Student: The target is an acyl-CoA thioesterase from Burkholderiales, with the sequence MLSYVHPVRIGFGDCDPAGIVYYPNFFRWFDDAVHAMFFSIGESHDRSREQDLIVWPLADAGASFRAPARYNECIEIHSRVESFTAKTFRVAHRAMRGDTLLAEGWEVRFIGEPHPDDPKRMRAIPLPESLRRLFDDTAAPSAQP

The starting minibinder is GYDVFVGIARIEGKISLVKILSKDGEVVAEEIVLKNATKEEAKKEIEKIAKEYKNAKNIEHLLKILN

Computed backbone of the complex, before any changes:
Amino acid sequence: MLSYVHPVRIGFGDCDPAGIVYYPNFFRWFDDAVHAMFFSIGESHDRSREQDLIVWPLADAGASFRAPARYNECIEIHSRVESFTAKTFRVAHRAMRGDTLLAEGWEVRFIGEPHPDDPKRMRAIPLPESLRRLFDDTAAPSAQP
Amino acid sequence: GYDVFVGIARIEGKISLVKILSKDGEVVAEEIVLKNATKEEAKKEIEKIAKEYKNAKNIEHLLKILN
């Protein structure tokens, strides 16, 4: 199972006038965490350069918000690849301040390429074997849709 | 100055560390400082970063979550 802990310092621009994080910023931090997680294993950089691929478009996402986060707090995004299919992977996120759960979320993502019939469209490719091996440790693969 | 953060990646029981430098809320550098390491190697590297950078953030918490 691939997991990553992504640190965040909450800035002034991340907050509403009361100094509480404006909730869409959790999704930005989830996105940052996914990109840093793949940067940490090196595979995504090599993959993008070799194949003119689009990494990692969002197919679906959601979140629940448990407690407020405030300006100047240091938090972490704890991310893990919890499952995958032939073409998609699911990342679970927990935003933490120490031991306090602030938010939890999930994303379904894929690797895109230009569609062969229309380069203005995109299609999902099968996950590369190298990524599937990295995901497959404790992740539960799903039947291909 | 600048703030120093450490991101922790885990795969197949091994740990990789990303050192992140930020200034005024912006990331200015990212570097993989340890790849596919043991927990003990990761703790040593985090402690080295903590000694090298007095402004390193969340170091105590990072050591806790490695356990």
């Amino acid at each position: 199972m691939l997991s990553y802990v992504h640190p965040v310092r909450i800035g002034f621009g991340d907050c509403d006038p009361a100094g509480i994080v404006y909730y869409p910023n959790f999704f930005r931090w989830f996105d940052d965490a996914v990109h840093a997680m793949f940067f940490s294993i090196g595979e995504s950089h090599d993959r993008s350069r070799e194949q003119d691929l689009i990494v990692w478009p969002l197919a679906d996402a959601g979140a629940s918000f448990r407690a407020p986060a405030r300006y100047n707090e240091c938090i972490e995004i704890h991310s893990r690849v919890e499952s995958f299919t032939a073409k998609t992977f699911r990342v679970a996120h927990r935003a933490m301040r120490g031991d306090t759960l602030l938010a939890e979320g999930w994303e379904v993502r894929f690797i895109g390429e230009p569609h062969p019939d229309d380069p203005k469209r995109m299609r999902a490719i099968p996950l590369p074997e190298s990524l599937r091996r990295l995901f497959d440790d404790t992740a539960a693969p799903s039947a291909q849709p | 100055g600048y703030d120093v953060f450490v991101g922790i990646a885990r795969i197949e029981g091994k740990i990789s560390l990303v050192k992140i430098l930020s200034k005024d809320g912006e990331v200015v550098a990212e570097e993989i400082v340890l790849k596919n390491a043991t927990k003990e190697e990761a703790k040593k590297e985090i402690e080295k970063i903590a000694k090298e950078y007095k402004n390193a953030k969340n170091i105590e918490h990072l050591l806790k979550i490695l356990n």

Tutor: Every structure and every verdict on binding here comes from computation rather than measurement.

Student: The first step is G7E, in the binder's first strand. What does Gly7 touch, and what does glutamate do?

Tutor: The starting design has no reliable placement on the target, so Gly7 has no known partners. The mutation is predicted to impair binding. The variant cannot be placed either, which leaves the cause open.

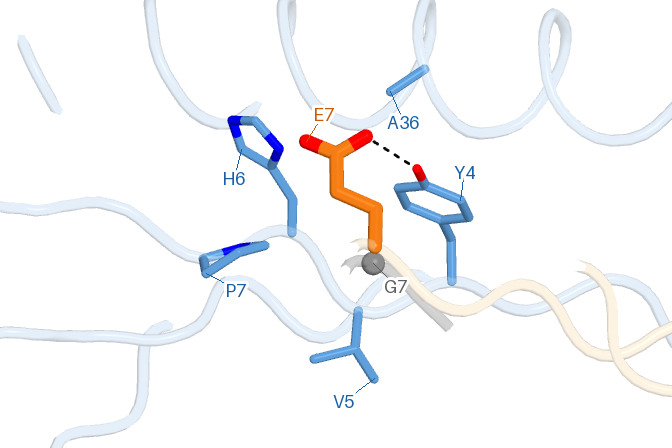
G7E near target Tyr4, Val5, His6, Pro7 and Ala36, with the old side chain gray, the new one orange and target residues blue. Here and below, any dashes link polar atoms that lie close in one sampled model; the text counts only contacts that most of the models share.

Student: What about D3R, which reverses a charge on the same strand?

Tutor: Asp3 likewise has no contacts to go by. The modelled interaction stays about the same, and the position of the binder remains uncertain. The starting design is still the parent sequence.

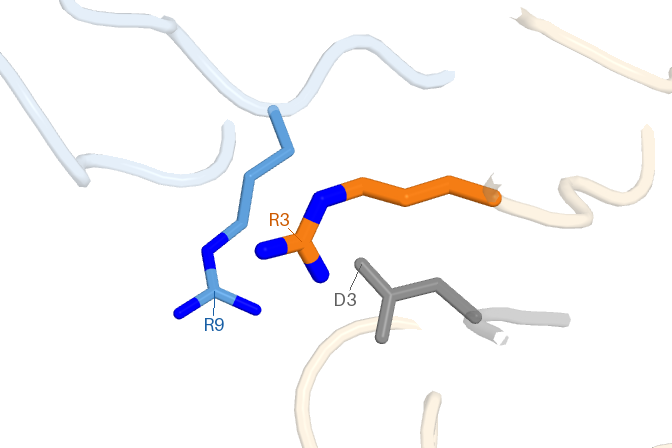
D3R, shown with target Arg9.

Student: E30D shortens an acidic side chain in the third strand, again with no known partner.

Tutor: That gives a predicted loss. Aspartate generally suits strands less well than glutamate, which might matter, but there is no dependable complex in which to check.

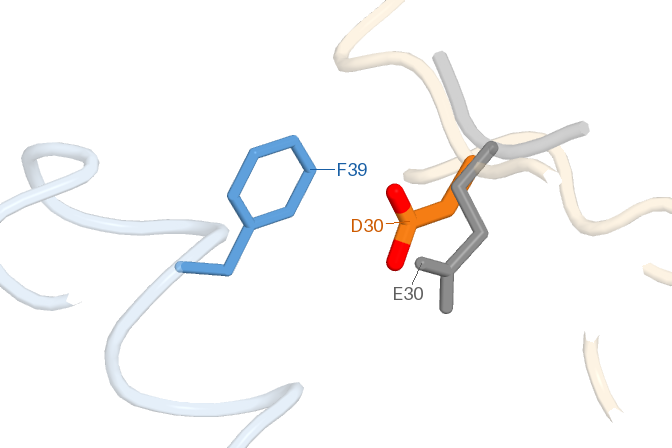
E30D, shown with target Phe39.

Student: I20M+I32Y replaces two unplaced isoleucines, in the second and third strands.

Tutor: The modelled interaction gets weaker. Both mutations remove a branched side chain that favors strands, but the docking stays unresolved and neither can be singled out.

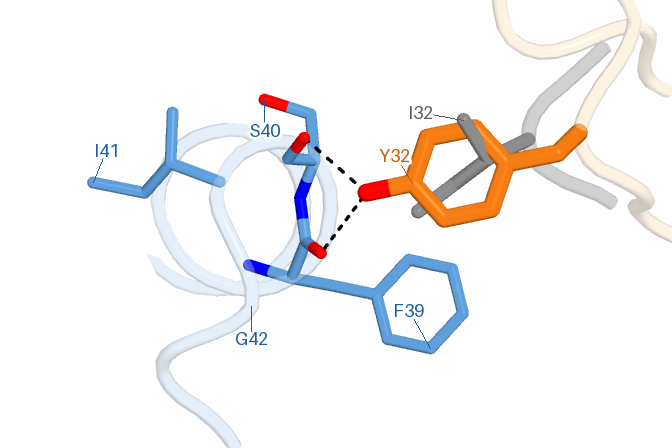
I32Y, shown with target Phe39, Ser40, Ile41 and Gly42.

Student: And G7L+H61T? His61 is in the binder's second helix, with no more established contacts than Gly7.

Tutor: The pair is predicted to impair binding, and it yields no trustworthy arrangement to explain why. Both replacements of Gly7 have now come with losses, although this one has company.

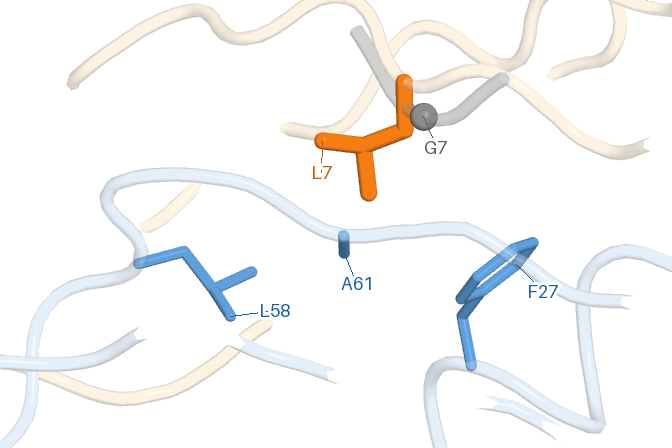
G7L, with the earlier binder laid onto the variant's pose, beside target Phe27, Leu58 and Ala61.

Student: F5E+V6S makes two hydrophobic residues of the first strand polar. Their partners are also unknown.

Tutor: This is a predicted loss. Removing two neighboring nonpolar side chains could cost packing within the binder or against the target, but the complex is too uncertain to say.

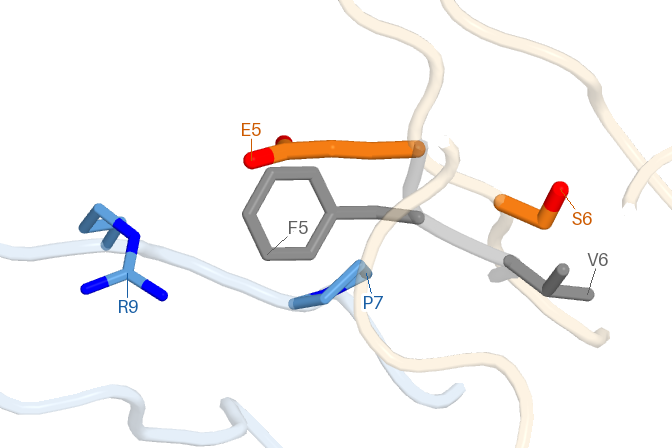
F5E+V6S, shown with target Pro7 and Arg9.

Student: I11L+E12D changes the end of that strand and the loop after it, where neither residue has a defined contact.

Tutor: It is predicted to improve binding, and the binder now takes up a credible position. Leu11 rests against target Leu2 and Leu134, while Asp12 lies against target Asp137 despite their matching charges. Leucine's shape may suit that hydrophobic pair, though the two mutations are not separated. This becomes the parent sequence.

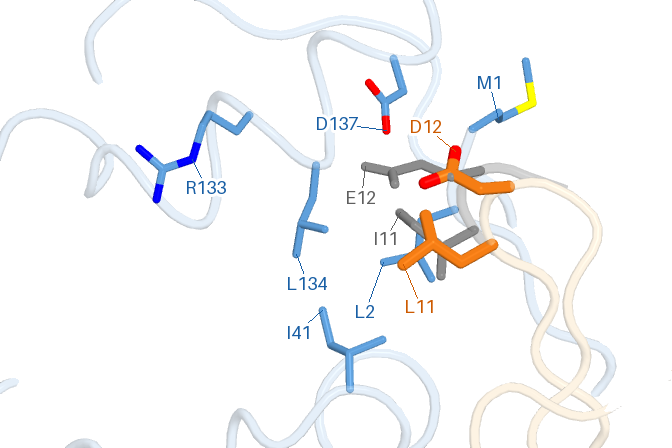
I11L+E12D among target Met1, Leu2, Ile41, Arg133, Leu134 and Asp137.

Student: Next is D12Q+V18S. Asp12 is beside that target aspartate, and Val18, in the second strand, sits against target Phe39 and Ser40.

Tutor: The modelled interaction gets weaker. Gln12 only grazes target Arg133, and Ser18 keeps little of valine's contact. Any relief from charge repulsion may be outweighed by the loss of a nonpolar partner for Phe39.

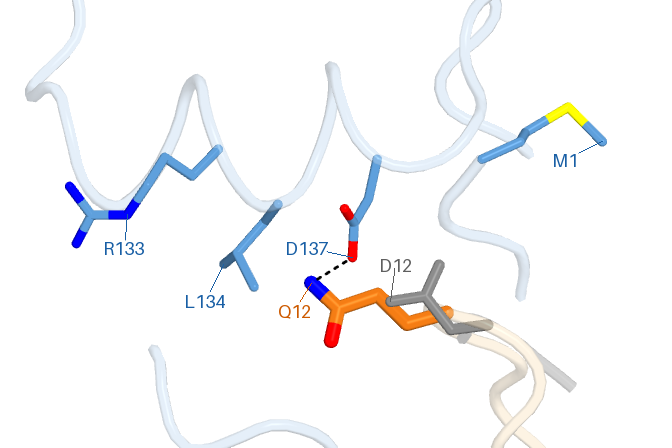
D12Q, shown with target Met1, Arg133, Leu134 and Asp137.

Student: What about V6K+R10H? Val6 brushes target Pro7, and the backbone of Arg10 hydrogen-bonds to that of target Ser3.

Tutor: The predicted loss is large, and the binder no longer has a clear placement. Lysine puts a charge where a small hydrophobic residue sat, which may disturb the strand that meets the target. Histidine could also contribute.

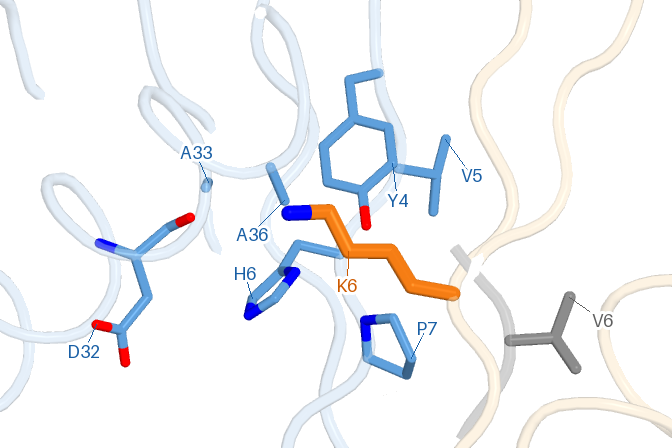
V6K, laid onto the parent's pose, with target Tyr4, Val5, His6, Pro7, Asp32, Ala33 and Ala36.

Student: In I8Y+I65T, Ile8 has a backbone hydrogen bond with target Val5, and Ile65, in the second helix, lightly touches target Val5 and Glu76.

Tutor: These are predicted to impair binding. Tyr8 keeps the backbone bond and adds packing against Val5, while Thr65 only skims Glu76. More contact at one position evidently does not guarantee a gain. Threonine's poorer fit to helices is one possible cost.

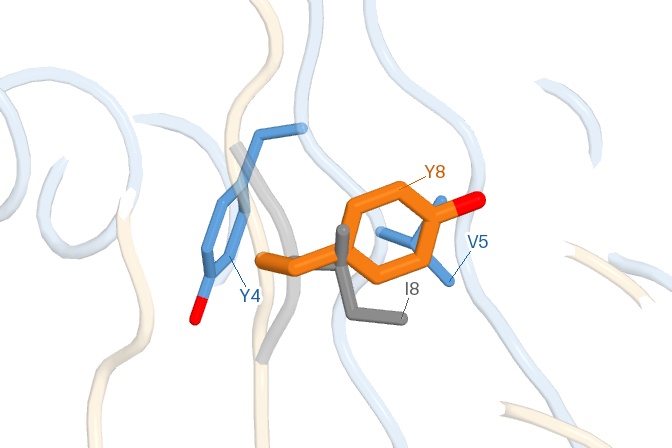
I8Y, shown with target Tyr4 and Val5.

Student: I8M+R10I changes both residues whose backbones pair with target Val5 and Ser3.

Tutor: Here the modelled interaction gets stronger. Both backbone bonds persist, and new contacts appear elsewhere: Asp12 hydrogen-bonds to the backbone of target Met1, and binder Lys57 and Asn58 meet target Cys74 and Pro7, respectively. Isoleucine favors strands and may steady the pairing, but methionine could share the credit. Both are carried forward.

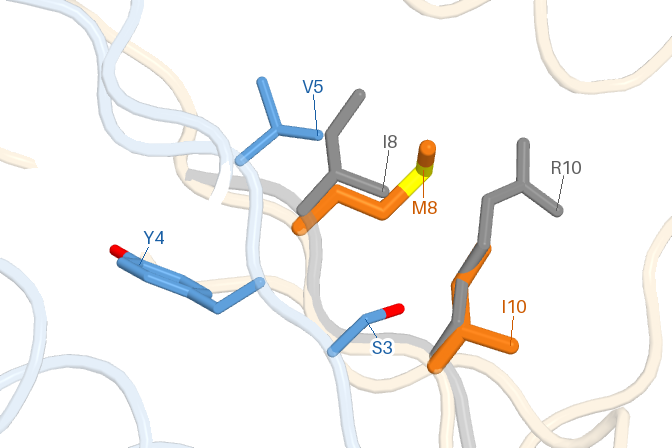
I8M+R10I, shown with target Ser3, Tyr4 and Val5.

Student: Now V6I+K14R. Val6 is just within reach of target Val5 and Pro7, and Lys14, in the second strand, has no consistent target contact.

Tutor: This brings a predicted gain, so both join the parent sequence. Ile6 makes the same faint contacts and Arg14 still has no regular partner, so the contacts do not explain it.

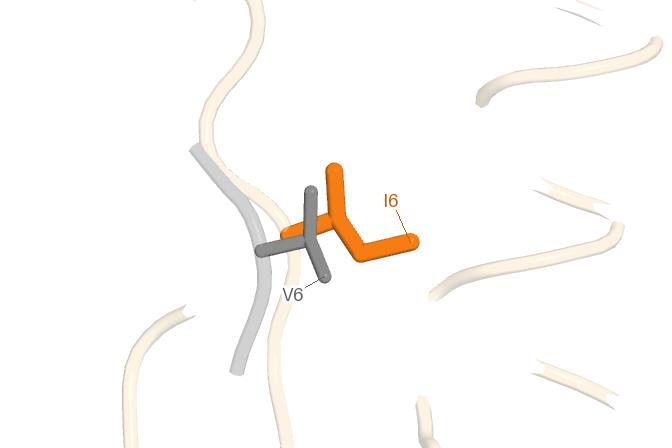
V6I, with no target residue close enough to be drawn.

Student: What does I32Y+K35A do? Ile32 now leans on target Phe39 and Ser40, and Lys35, in a loop, on target Ile41.

Tutor: The modelled interaction gets much weaker, and the docking becomes unreliable. Tyrosine may be too bulky against that target helix, while alanine lacks the long carbon chain that lysine lays against Ile41. Either could be responsible.

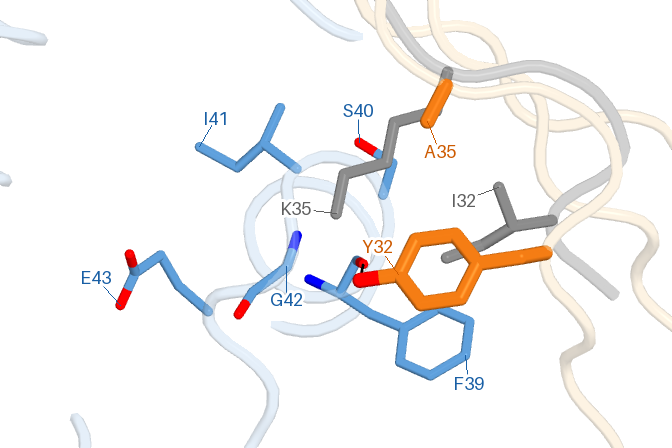
I32Y+K35A, shown with target Phe39, Ser40, Ile41, Gly42 and Glu43.

Student: F5L comes on its own. Phe5 contacts target Pro7, Arg9 and Cys74.

Tutor: It is predicted to improve binding and is kept. Leu5 nestles against Pro7 and Val8, and binder Ser16 picks up contact with target Ser40. A smaller side chain that is still hydrophobic may let the binder settle more comfortably along the target strand.

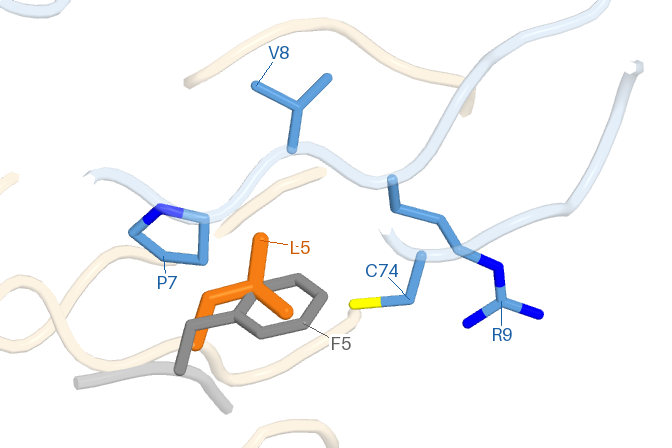
F5L, shown with target Pro7, Val8, Arg9 and Cys74.

Student: And H61S? His61 both presses against target Glu76 and hydrogen-bonds to it.

Tutor: The result is a predicted gain, and serine enters the parent sequence. Ser61 keeps the hydrogen bond without the packing. That suggests the polar link is the useful part, and a small hydroxyl side chain supplies it with less crowding than a ring.

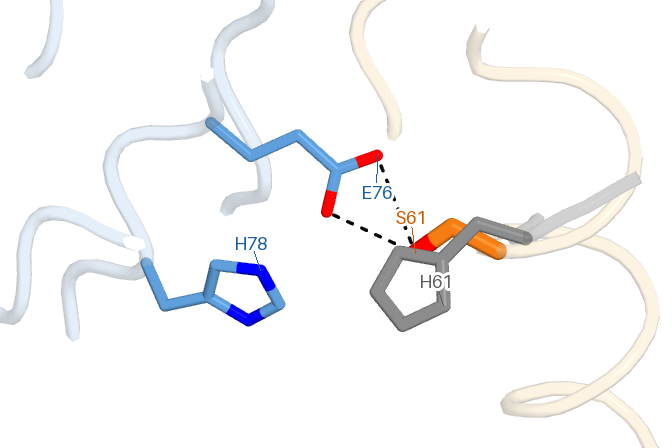
H61S, shown with target Glu76 and His78.

Student: I65H is one turn further along that helix. Ile65 currently makes only glancing contact with target Val5 and His78.

Tutor: The modelled interaction gets weaker, even though His65 forms a hydrogen bond to Glu76. That glutamate already has Ser61 as a partner, and another may not repay the loss of a hydrophobic residue. The earlier loss involving Thr65 fits that reading too.

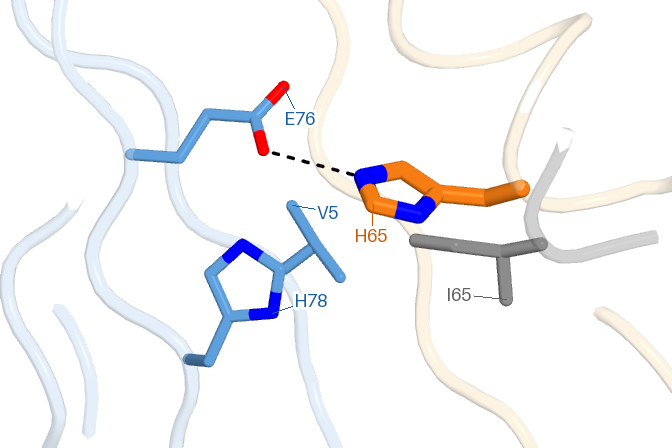
I65H, shown with target Val5, Glu76 and His78.

Student: How about D12V+I32Y? Asp12 hydrogen-bonds to the backbone of target Met1, including through its own backbone, and Ile32 still lies on Phe39 and Ser40.

Tutor: That is predicted to impair binding severely. Val12 loses the hydrogen bonds and only brushes Met1 and Asp137. Tyr32 retains the packing and adds hydrogen bonds to the backbone of Phe39 and Ser40. Losing the Met1 anchor is a plausible cause, but tyrosine is suspect too: all three variants containing it fare worse, although it never appears alone.

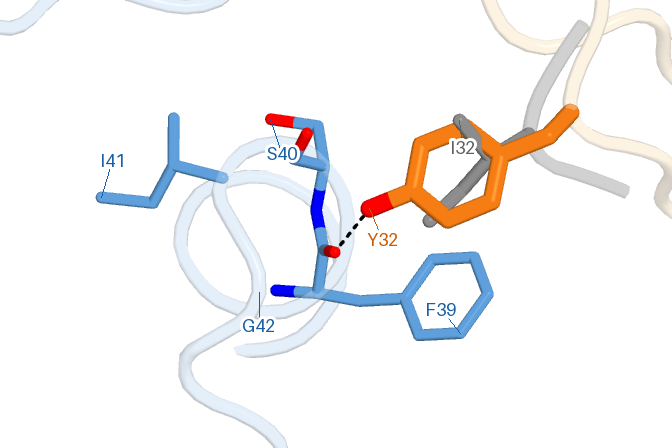
I32Y, shown with target Phe39, Ser40, Ile41 and Gly42.

Student: Then D3E+I10Y. Asp3 lies against target Arg9 and forms a salt bridge with it, and Ile10 pairs with the backbone of Ser3.

Tutor: It is a predicted loss. Glu3 and Tyr10 preserve those contacts, but Asp12 loses its backbone-to-backbone bond with Met1, and Lys57 leaves Cys74. The larger side chains may shift the binder enough to loosen contacts elsewhere. The parent sequence stays as it is.

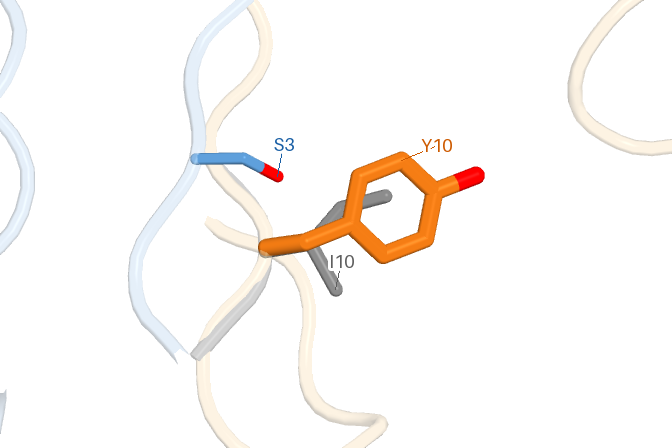
I10Y, shown with target Ser3.

Student: Which design comes out best overall?

Tutor: The one carrying F5L+V6I+I8M+R10I+I11L+E12D+K14R+H61S. It has a confidently modelled interface and is predicted to bind far better than the starting design. Its sequence is GYDVLIGMAILDGRISLVKILSKDGEVVAEEIVLKNATKEEAKKEIEKIAKEYKNAKNIESLLKILN

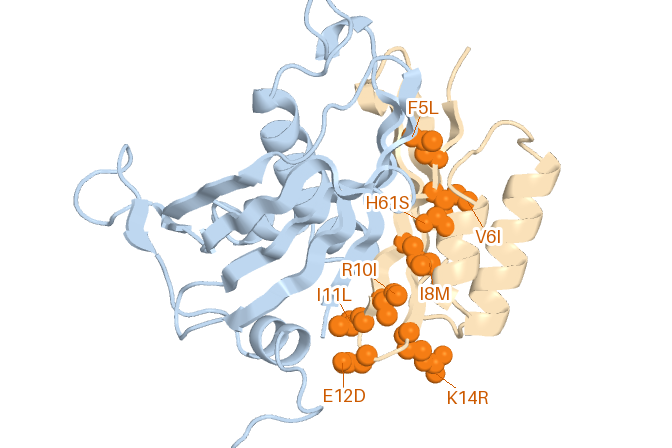
The whole final complex, with the target pale blue, the binder pale orange and side chains that differ from the start as orange spheres.

Student: So what does this target want from a binder?

Tutor: The predictions favor a strand that pairs with the target's N-terminal strand. Binder Met8 and Ile10 make backbone bonds to target Val5 and Ser3, and Asp12 holds the end at Met1. Along that binder strand, they favor medium-sized hydrophobic side chains: Leu5 against target Pro7 and Val8, and Leu11 against target Leu2 and Leu134. An acidic residue at position 3 complements target Arg9.

Around this core, binder Val18 and Ile32 cover target Phe39 and Ser40, helped by Ser16, and Lys35 rests on target Ile41. Binder Ile20 and Asn58 meet target Pro7, Leu62 meets Val5, and Lys57 meets Cys74. Target Glu76 is well served by a small hydrogen-bonding residue at position 61.

The predictions disfavor phenylalanine at position 5 relative to leucine, and histidine at 61 or 65. Less certainly, because these come in pairs of mutations, they argue against tyrosine at 8, 10 or 32, polar residues at 6 or 18, and replacing Asp12. Overall, they favor compact side chains that preserve the strand pairing over bulkier ones that add a contact.